The binder covered a patch of otoconin-22, a phospholipase A2 homolog from Xenopus laevis, where aromatic side chains lay beside acidic ones. All structures and changes in binding described here were computed, not measured.

Target sequence: TPAQFDEMIKVTTIIYGLANFSDYGCHCGLNNQGMPVDDIDWCCHSQDCCYNKAEMSGCNPVTQTYRFYVEEQKKVECMKASNRCEKMICECDEKAANCFRKELEDYNIYFRNFSSLGACRGPRPFC

The starting design, a 65-residue minibinder: QQLGHKSEPEIRAIVAALIAANGGRPDPAELADLRERLPPENHEVFDEVARREVEKARERLRRAQ

Backbone model:
Amino acid sequence: TPAQFDEMIKVTTIIYGLANFSDYGCHCGLNNQGMPVDDIDWCCHSQDCCYNKAEMSGCNPVTQTYRFYVEEQKKVECMKASNRCEKMICECDEKAANCFRKELEDYNIYFRNFSSLGACRGPRPFC
Amino acid sequence: QQLGHKSEPEIRAIVAALIAANGGRPDPAELADLRERLPPENHEVFDEVARREVEKARERLRRAQ
């Protein structure tokens, strides 16, 4: 769920949490229209694609909880005993959190609440 | 229309948004128009930001094709 994802982001990025990405660019949060505006927004587009695959398999990323643990160097590991849906969702979130950590240097506050400006138009890239 | 002074992050967001709005493809004419609208004190920062954002956009296009 978003609660586990928030915890995961806080562990992998230290100073950021889900609030920093819940309405960012054209693809972070509930937004999914237009081309991604930066590499962080591409992380979110990839997570959207990952969630779509989980949903097609009968999973629900919004409601299904998972557990993870943290190894040295802030590496996240999804619990192996998780059921299929928990594993799929956890892996989607892990990839997104690692993607955010990689691209964090380019985080831009001017992309917060960006989609409400009507700038996210046109087709989104395929998965 | 002429724009007021912009910070580096704001210029970066405007340039990135222009590229995204054009399907991820940099348009030199649009970028030149934006540069002309910015005050002269922004031009050095604009040139560096635009160079970086165009390079990133072109790399993404190469990987997609």

The binder's first helix lay across target residues V37, Y110, F111 and F114, while its third reached D39, W42 and D106. Each candidate was made from the best design so far and compared with it.

## Position 36

The first candidate changed E to R at position 36, in the binder's second helix, where E36 had no lasting target contact. Binding was predicted to weaken, and the complex could not be modelled reliably. The contacts did not explain why.

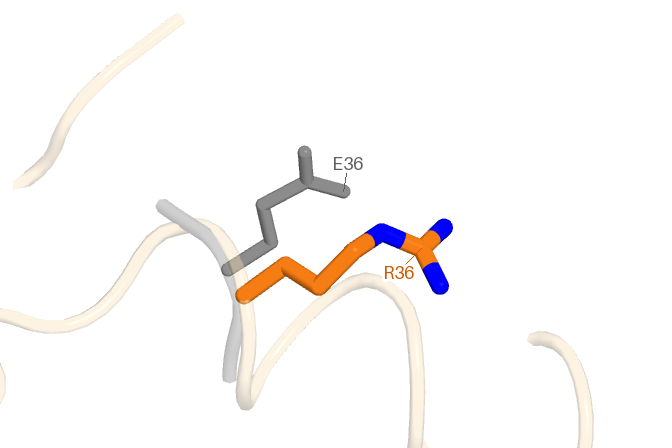
E to R at position 36, with no target residue near enough to draw; in all close-ups the old side chain is gray, the new orange and the target blue. Here and below, any dashes link polar atoms that lie close in one sampled model; some don't hold up in repeat predictions, and the text doesn't count them.

## Position 17

A was changed to T at position 17, where the first helix rested against target F114. Predicted binding improved greatly, making this the best design so far. T17 kept the same partner, and its slightly larger side chain probably fitted the ring more closely.

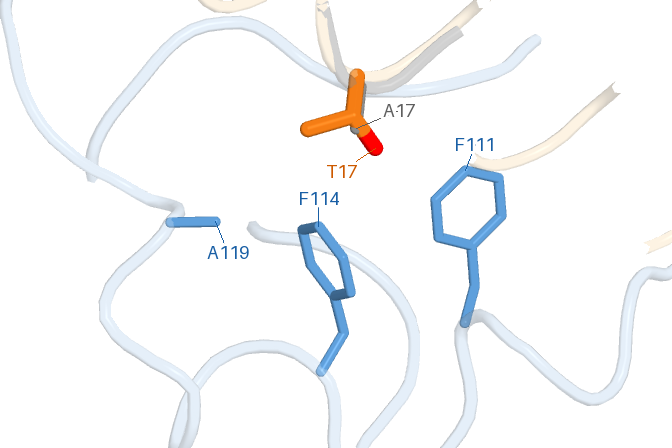
A to T at position 17, with target F111, F114 and A119.

## Positions 6 and 18

This candidate changed K to M at loop position 6 and L to A at position 18 in the first helix, neither a regular point of contact. It likely ranked alongside the best design so far and was not kept. Both new residues also stayed clear of the target.

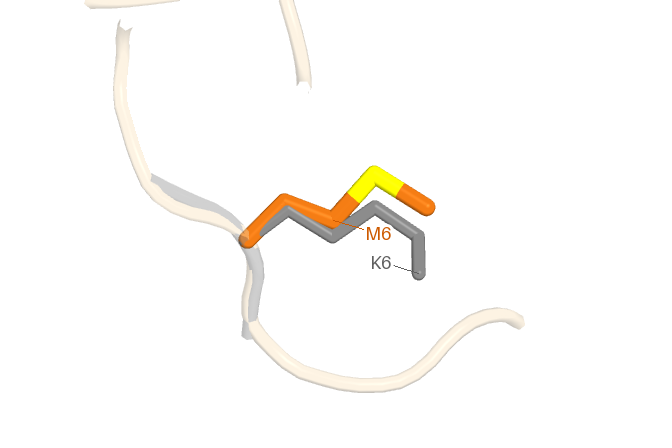
K to M at position 6, with no target residue in range.

## Positions 5 and 9

H became F at loop position 5, which lacked a stable contact, and P became D at position 9. P9, in the first helix, had leaned on target Y110 and made a backbone hydrogen bond to N108. The pair made the modelled binder much less sticky, with no dependable placement. Putting a charge against Y110 may have hurt, but F5 could also have contributed.

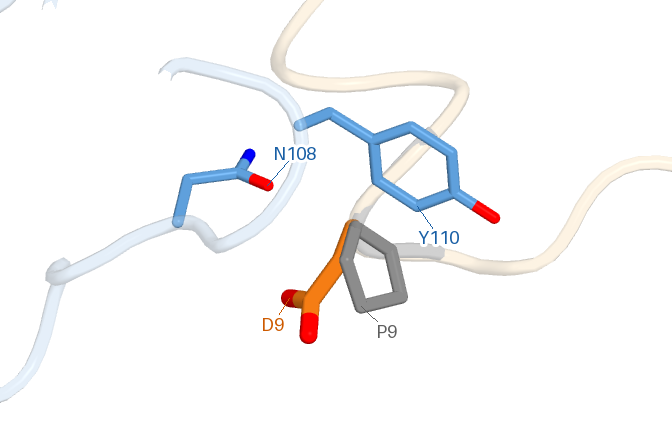
P to D at position 9, laid onto the earlier pose, with target N108 and Y110.

## Positions 28 and 64

P was changed to E at position 28 in the second helix, and A to M at position 64 in the third. Neither had engaged the target consistently. The variant showed better predicted binding, and both changes were carried forward. M64 grazed target W42 and P125, perhaps extending the nonpolar interface, while E28 remained apart. Their contributions were not separated.

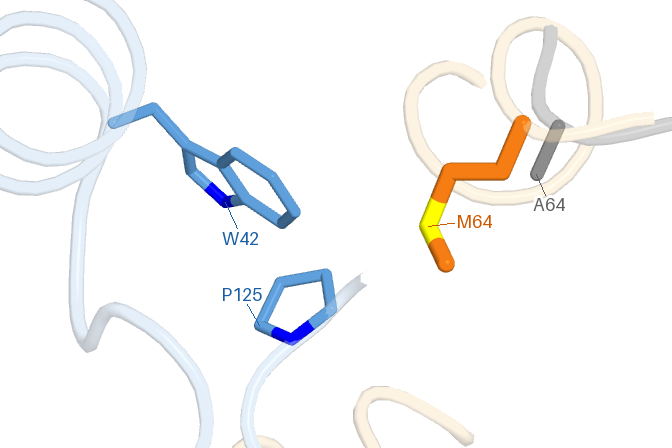
A to M at position 64, with target W42 and P125.

## Positions 13 and 52

A became E at position 13, and R became L at position 52. A13 had sat against target F111, and R52, in the third helix, by now formed a salt bridge with D106. The changes were expected to weaken binding greatly, and no trustworthy complex emerged. Either a charge among aromatic rings or the missing bridge could have been responsible.

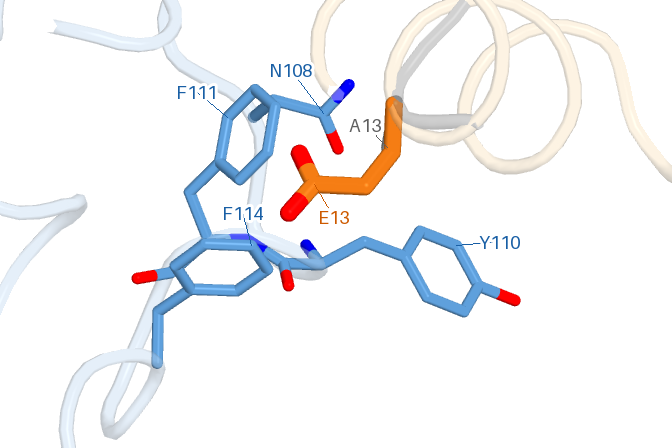
A to E at position 13, laid onto the earlier pose, with target N108, Y110, F111 and F114.

## Positions 10 and 20

Within the first helix, E became W at position 10, which lay on target Y110, and A became P at position 20, which met M35 and V37. Computed binding deteriorated sharply, leaving the placement uncertain. Proline may have distorted the helix, or tryptophan may have fitted Y110 poorly.

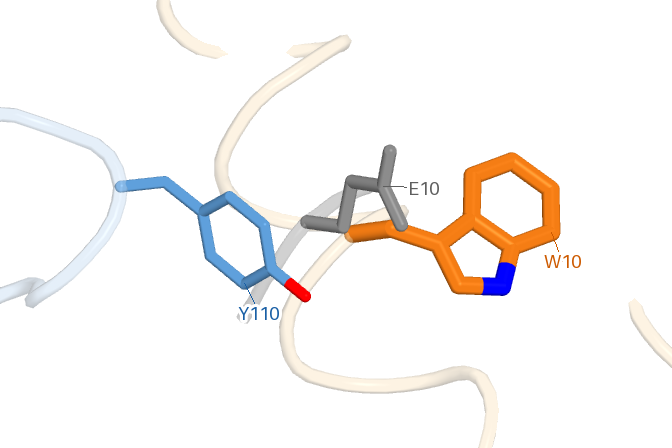
E to W at position 10, laid onto the earlier pose, with target Y110.

## Position 60

R was changed to Q at position 60, where the third helix had formed a salt bridge with target D39 and rested on W42. The binder likely ranked far below the best design so far and could not be placed reliably. Shorter and neutral, glutamine presumably could not serve both partners as arginine had.

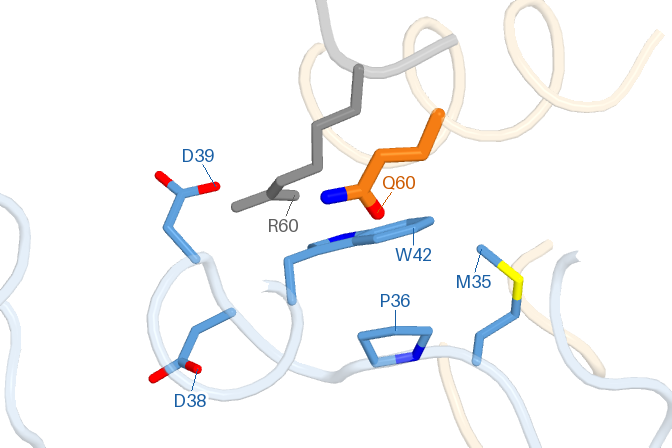
R to Q at position 60, with target M35, P36, D38, D39 and W42.

## Position 10

This candidate changed E to D at position 10, against target Y110. The change left the modelled binder much less sticky, without a credible bound arrangement. Since the charge was preserved, glutamate's reach or its greater preference for helices probably mattered.

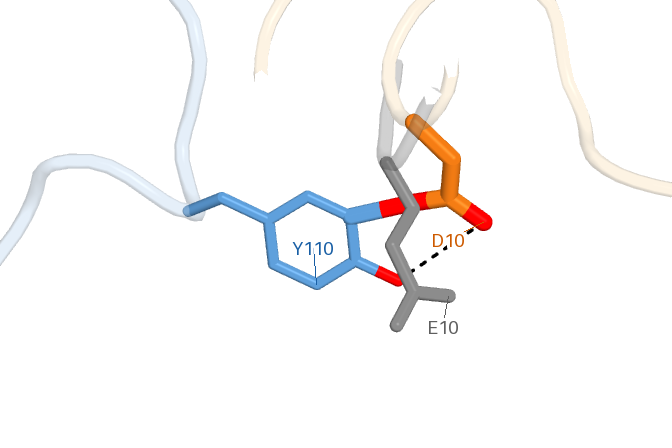
E to D at position 10, with target Y110.

## Position 16

A became V at position 16, where the first helix touched target F111. The variant showed far poorer predicted binding, and its position on the target was unresolved. Valine branches next to the backbone, which may have been awkward at this site.

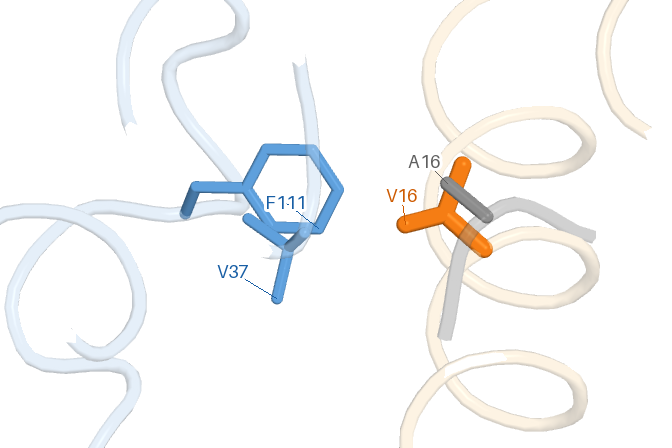
A to V at position 16, with target V37 and F111.

## Positions 12 and 56

R became N at position 12 in the first helix, and K became R at position 56 in the third. R12 had hydrogen-bonded to the backbone of target D106, and K56 had formed a salt bridge with that aspartate. The pair was expected to weaken binding. N12 bonded to target N108 instead and R56 kept the bridge, but binder R52 lost its own, suggesting a disturbed network around D106.

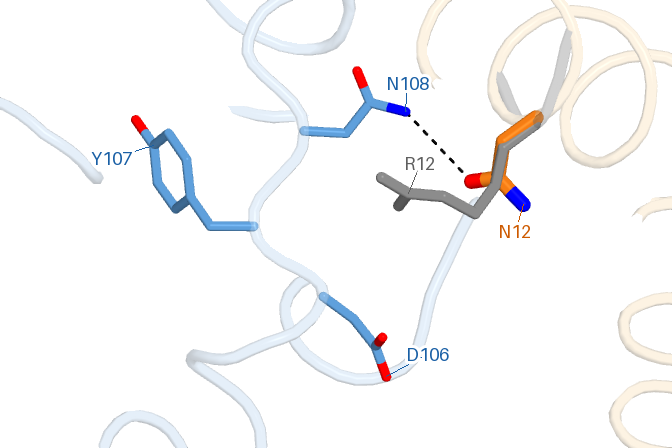
R to N at position 12, with target D106, Y107 and N108.

## Positions 13 and 20

A was changed to E at position 13, beside target F111, and to L at position 20, beside M35 and V37. Predicted binding fell steeply, and no convincing complex formed. This repeated loss with E13 suggested that charge or bulk was unwelcome there, though that change was never tested alone.

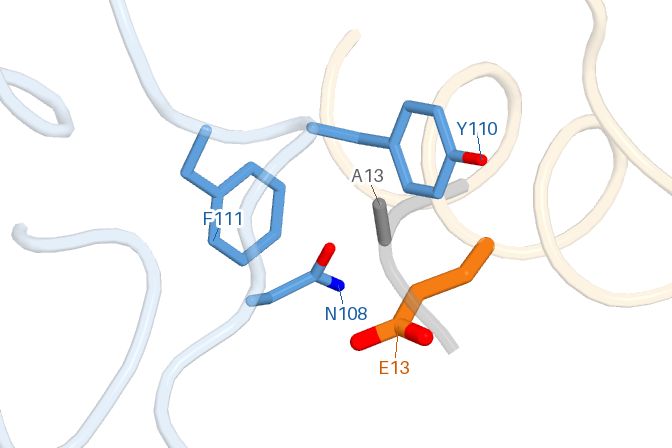
A to E at position 13, with target N108, Y110 and F111.

## Positions 16 and 48

A became L at position 16, against target F111, and E became R at position 48, a third-helix site without regular contact. The binder likely ranked above the best design so far and replaced it. L16 stayed on F111 and R48 remained free, while binder E10 gained a hydrogen bond to Y110 and K56 a salt bridge with D39. Leucine, branching farther out than valine, may have suited the site, but R48 could also have helped by adding positive charge opposite an acidic surface.

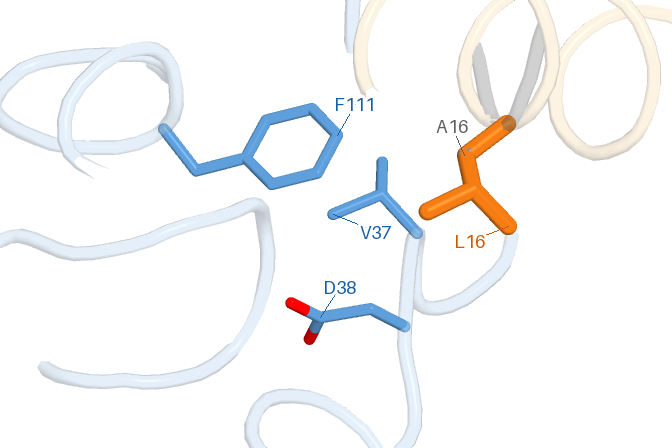
A to L at position 16, with target V37, D38 and F111.

## Positions 52 and 64

R was changed to Q at position 52, which bridged to target D106, and M to I at position 64, which brushed W42 and P125. Together they made the modelled binder much less sticky. Neither new residue held a target contact, and either loss could have mattered.

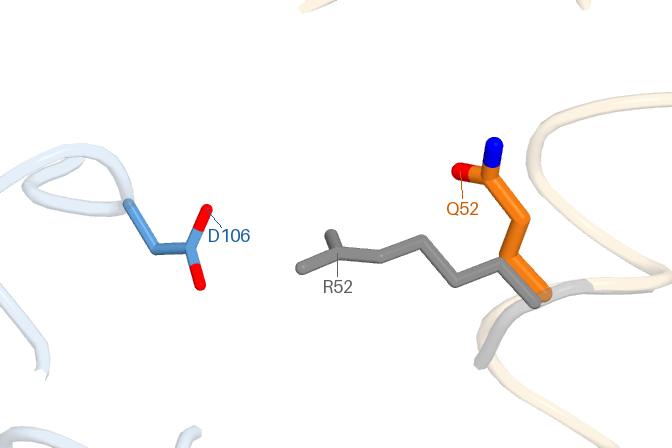
R to Q at position 52, with target D106.

## Positions 52 and 64 again

Here R became M at position 52, the partner of target D106, again with M to I at position 64, near W42 and P125. The variant showed poorer predicted binding, though the drop was smaller than with Q52. Both new residues were disengaged, and binder K56 also lost its bridge to D106. Neither neutral replacement could supply arginine's charge, a plausible shared cause, although I64 accompanied both.

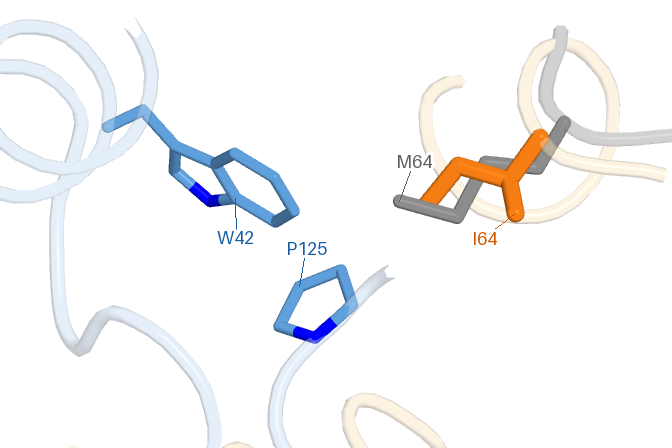
M to I at position 64, with target W42 and P125.

## Positions 12 and 24

R became E at position 12, which now only skimmed target N108, and G became D at loop position 24, which lightly touched M35. The changes were expected to weaken binding greatly, and the binder's placement was doubtful. The added negative charge may have been repelled by the target's aspartates.

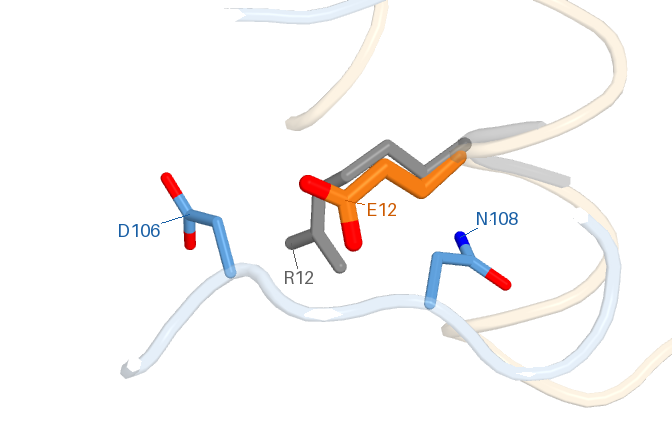
R to E at position 12, laid onto the earlier pose, with target D106 and N108.

## Position 12

R was changed to E at position 12 alone, at the same faint contact with target N108. Computed binding deteriorated sharply, even without D24. E12 still brushed N108, but binder R52 and K56 both lost their bridges to D106. As with N12, removing arginine seemed to unsettle that network, and reversing the charge probably did more harm.

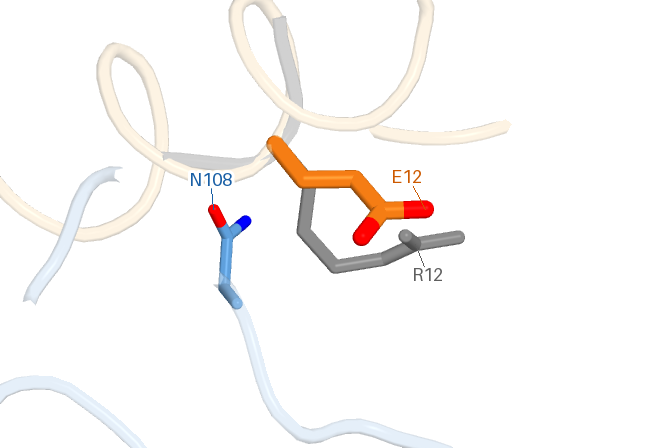
R to E at position 12, with target N108.

## Position 56

K became R at position 56, which formed salt bridges with target D39 and D106. The binder likely ranked level with the best design so far, and the change was not kept. R56 bridged only to D39, apparently enough while the positive charge remained. This pointed to N12 as the cause of the earlier paired loss, although the background had since changed.

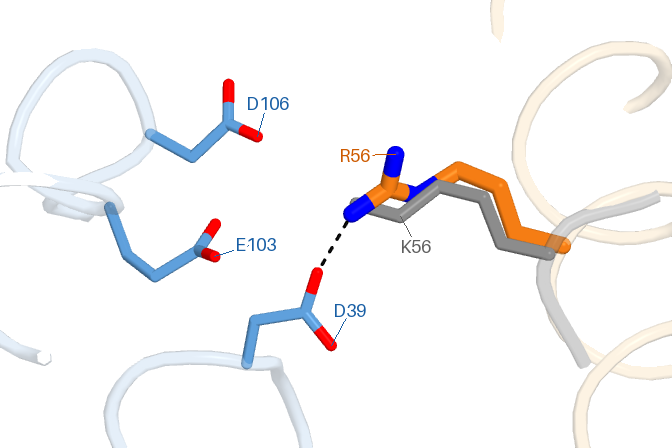
K to R at position 56, with target D39, E103 and D106.

## The design and its target

The best design overall carried L16, T17, E28, R48 and M64. It was predicted to bind far better than the start, with a confidently modelled interface.

Final sequence: QQLGHKSEPEIRAIVLTLIAANGGRPDEAELADLRERLPPENHEVFDRVARREVEKARERLRRMQ

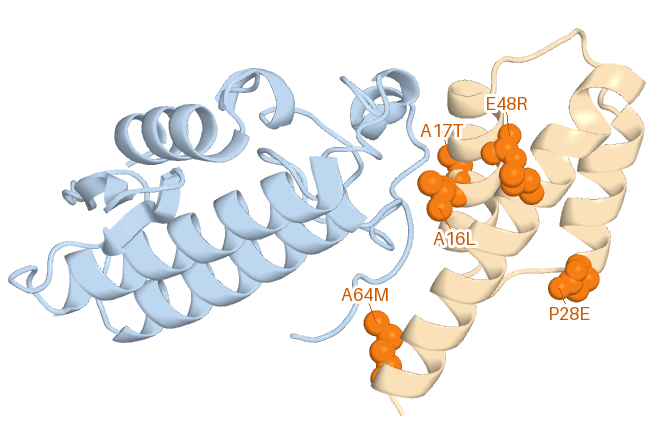
The final complex, with the target pale blue, the binder pale orange and side chains differing from the start as orange spheres.

The predictions favored a first helix closely fitted to the target's aromatic patch, with binder P9 and E10 on Y110, a small A13 between Y110 and F111, L16 on F111, T17 on F114 and A20 against M35 and V37. Threonine at 17 was the clearest single gain. Support for P9, A13, L16 and A20 came only from paired changes.

At the acidic edge, they favored long, positive binder side chains: R52 for target D106, K or R at 56 for D39, and R60 for D39 and W42, with R12 nearby despite its slight direct contact. They disfavored shortening E10, placing valine at 16, making position 12 acidic or neutralizing R60. Less certainly, they argued against neutral residues at 52, acids at 9 or 13, and proline at 20.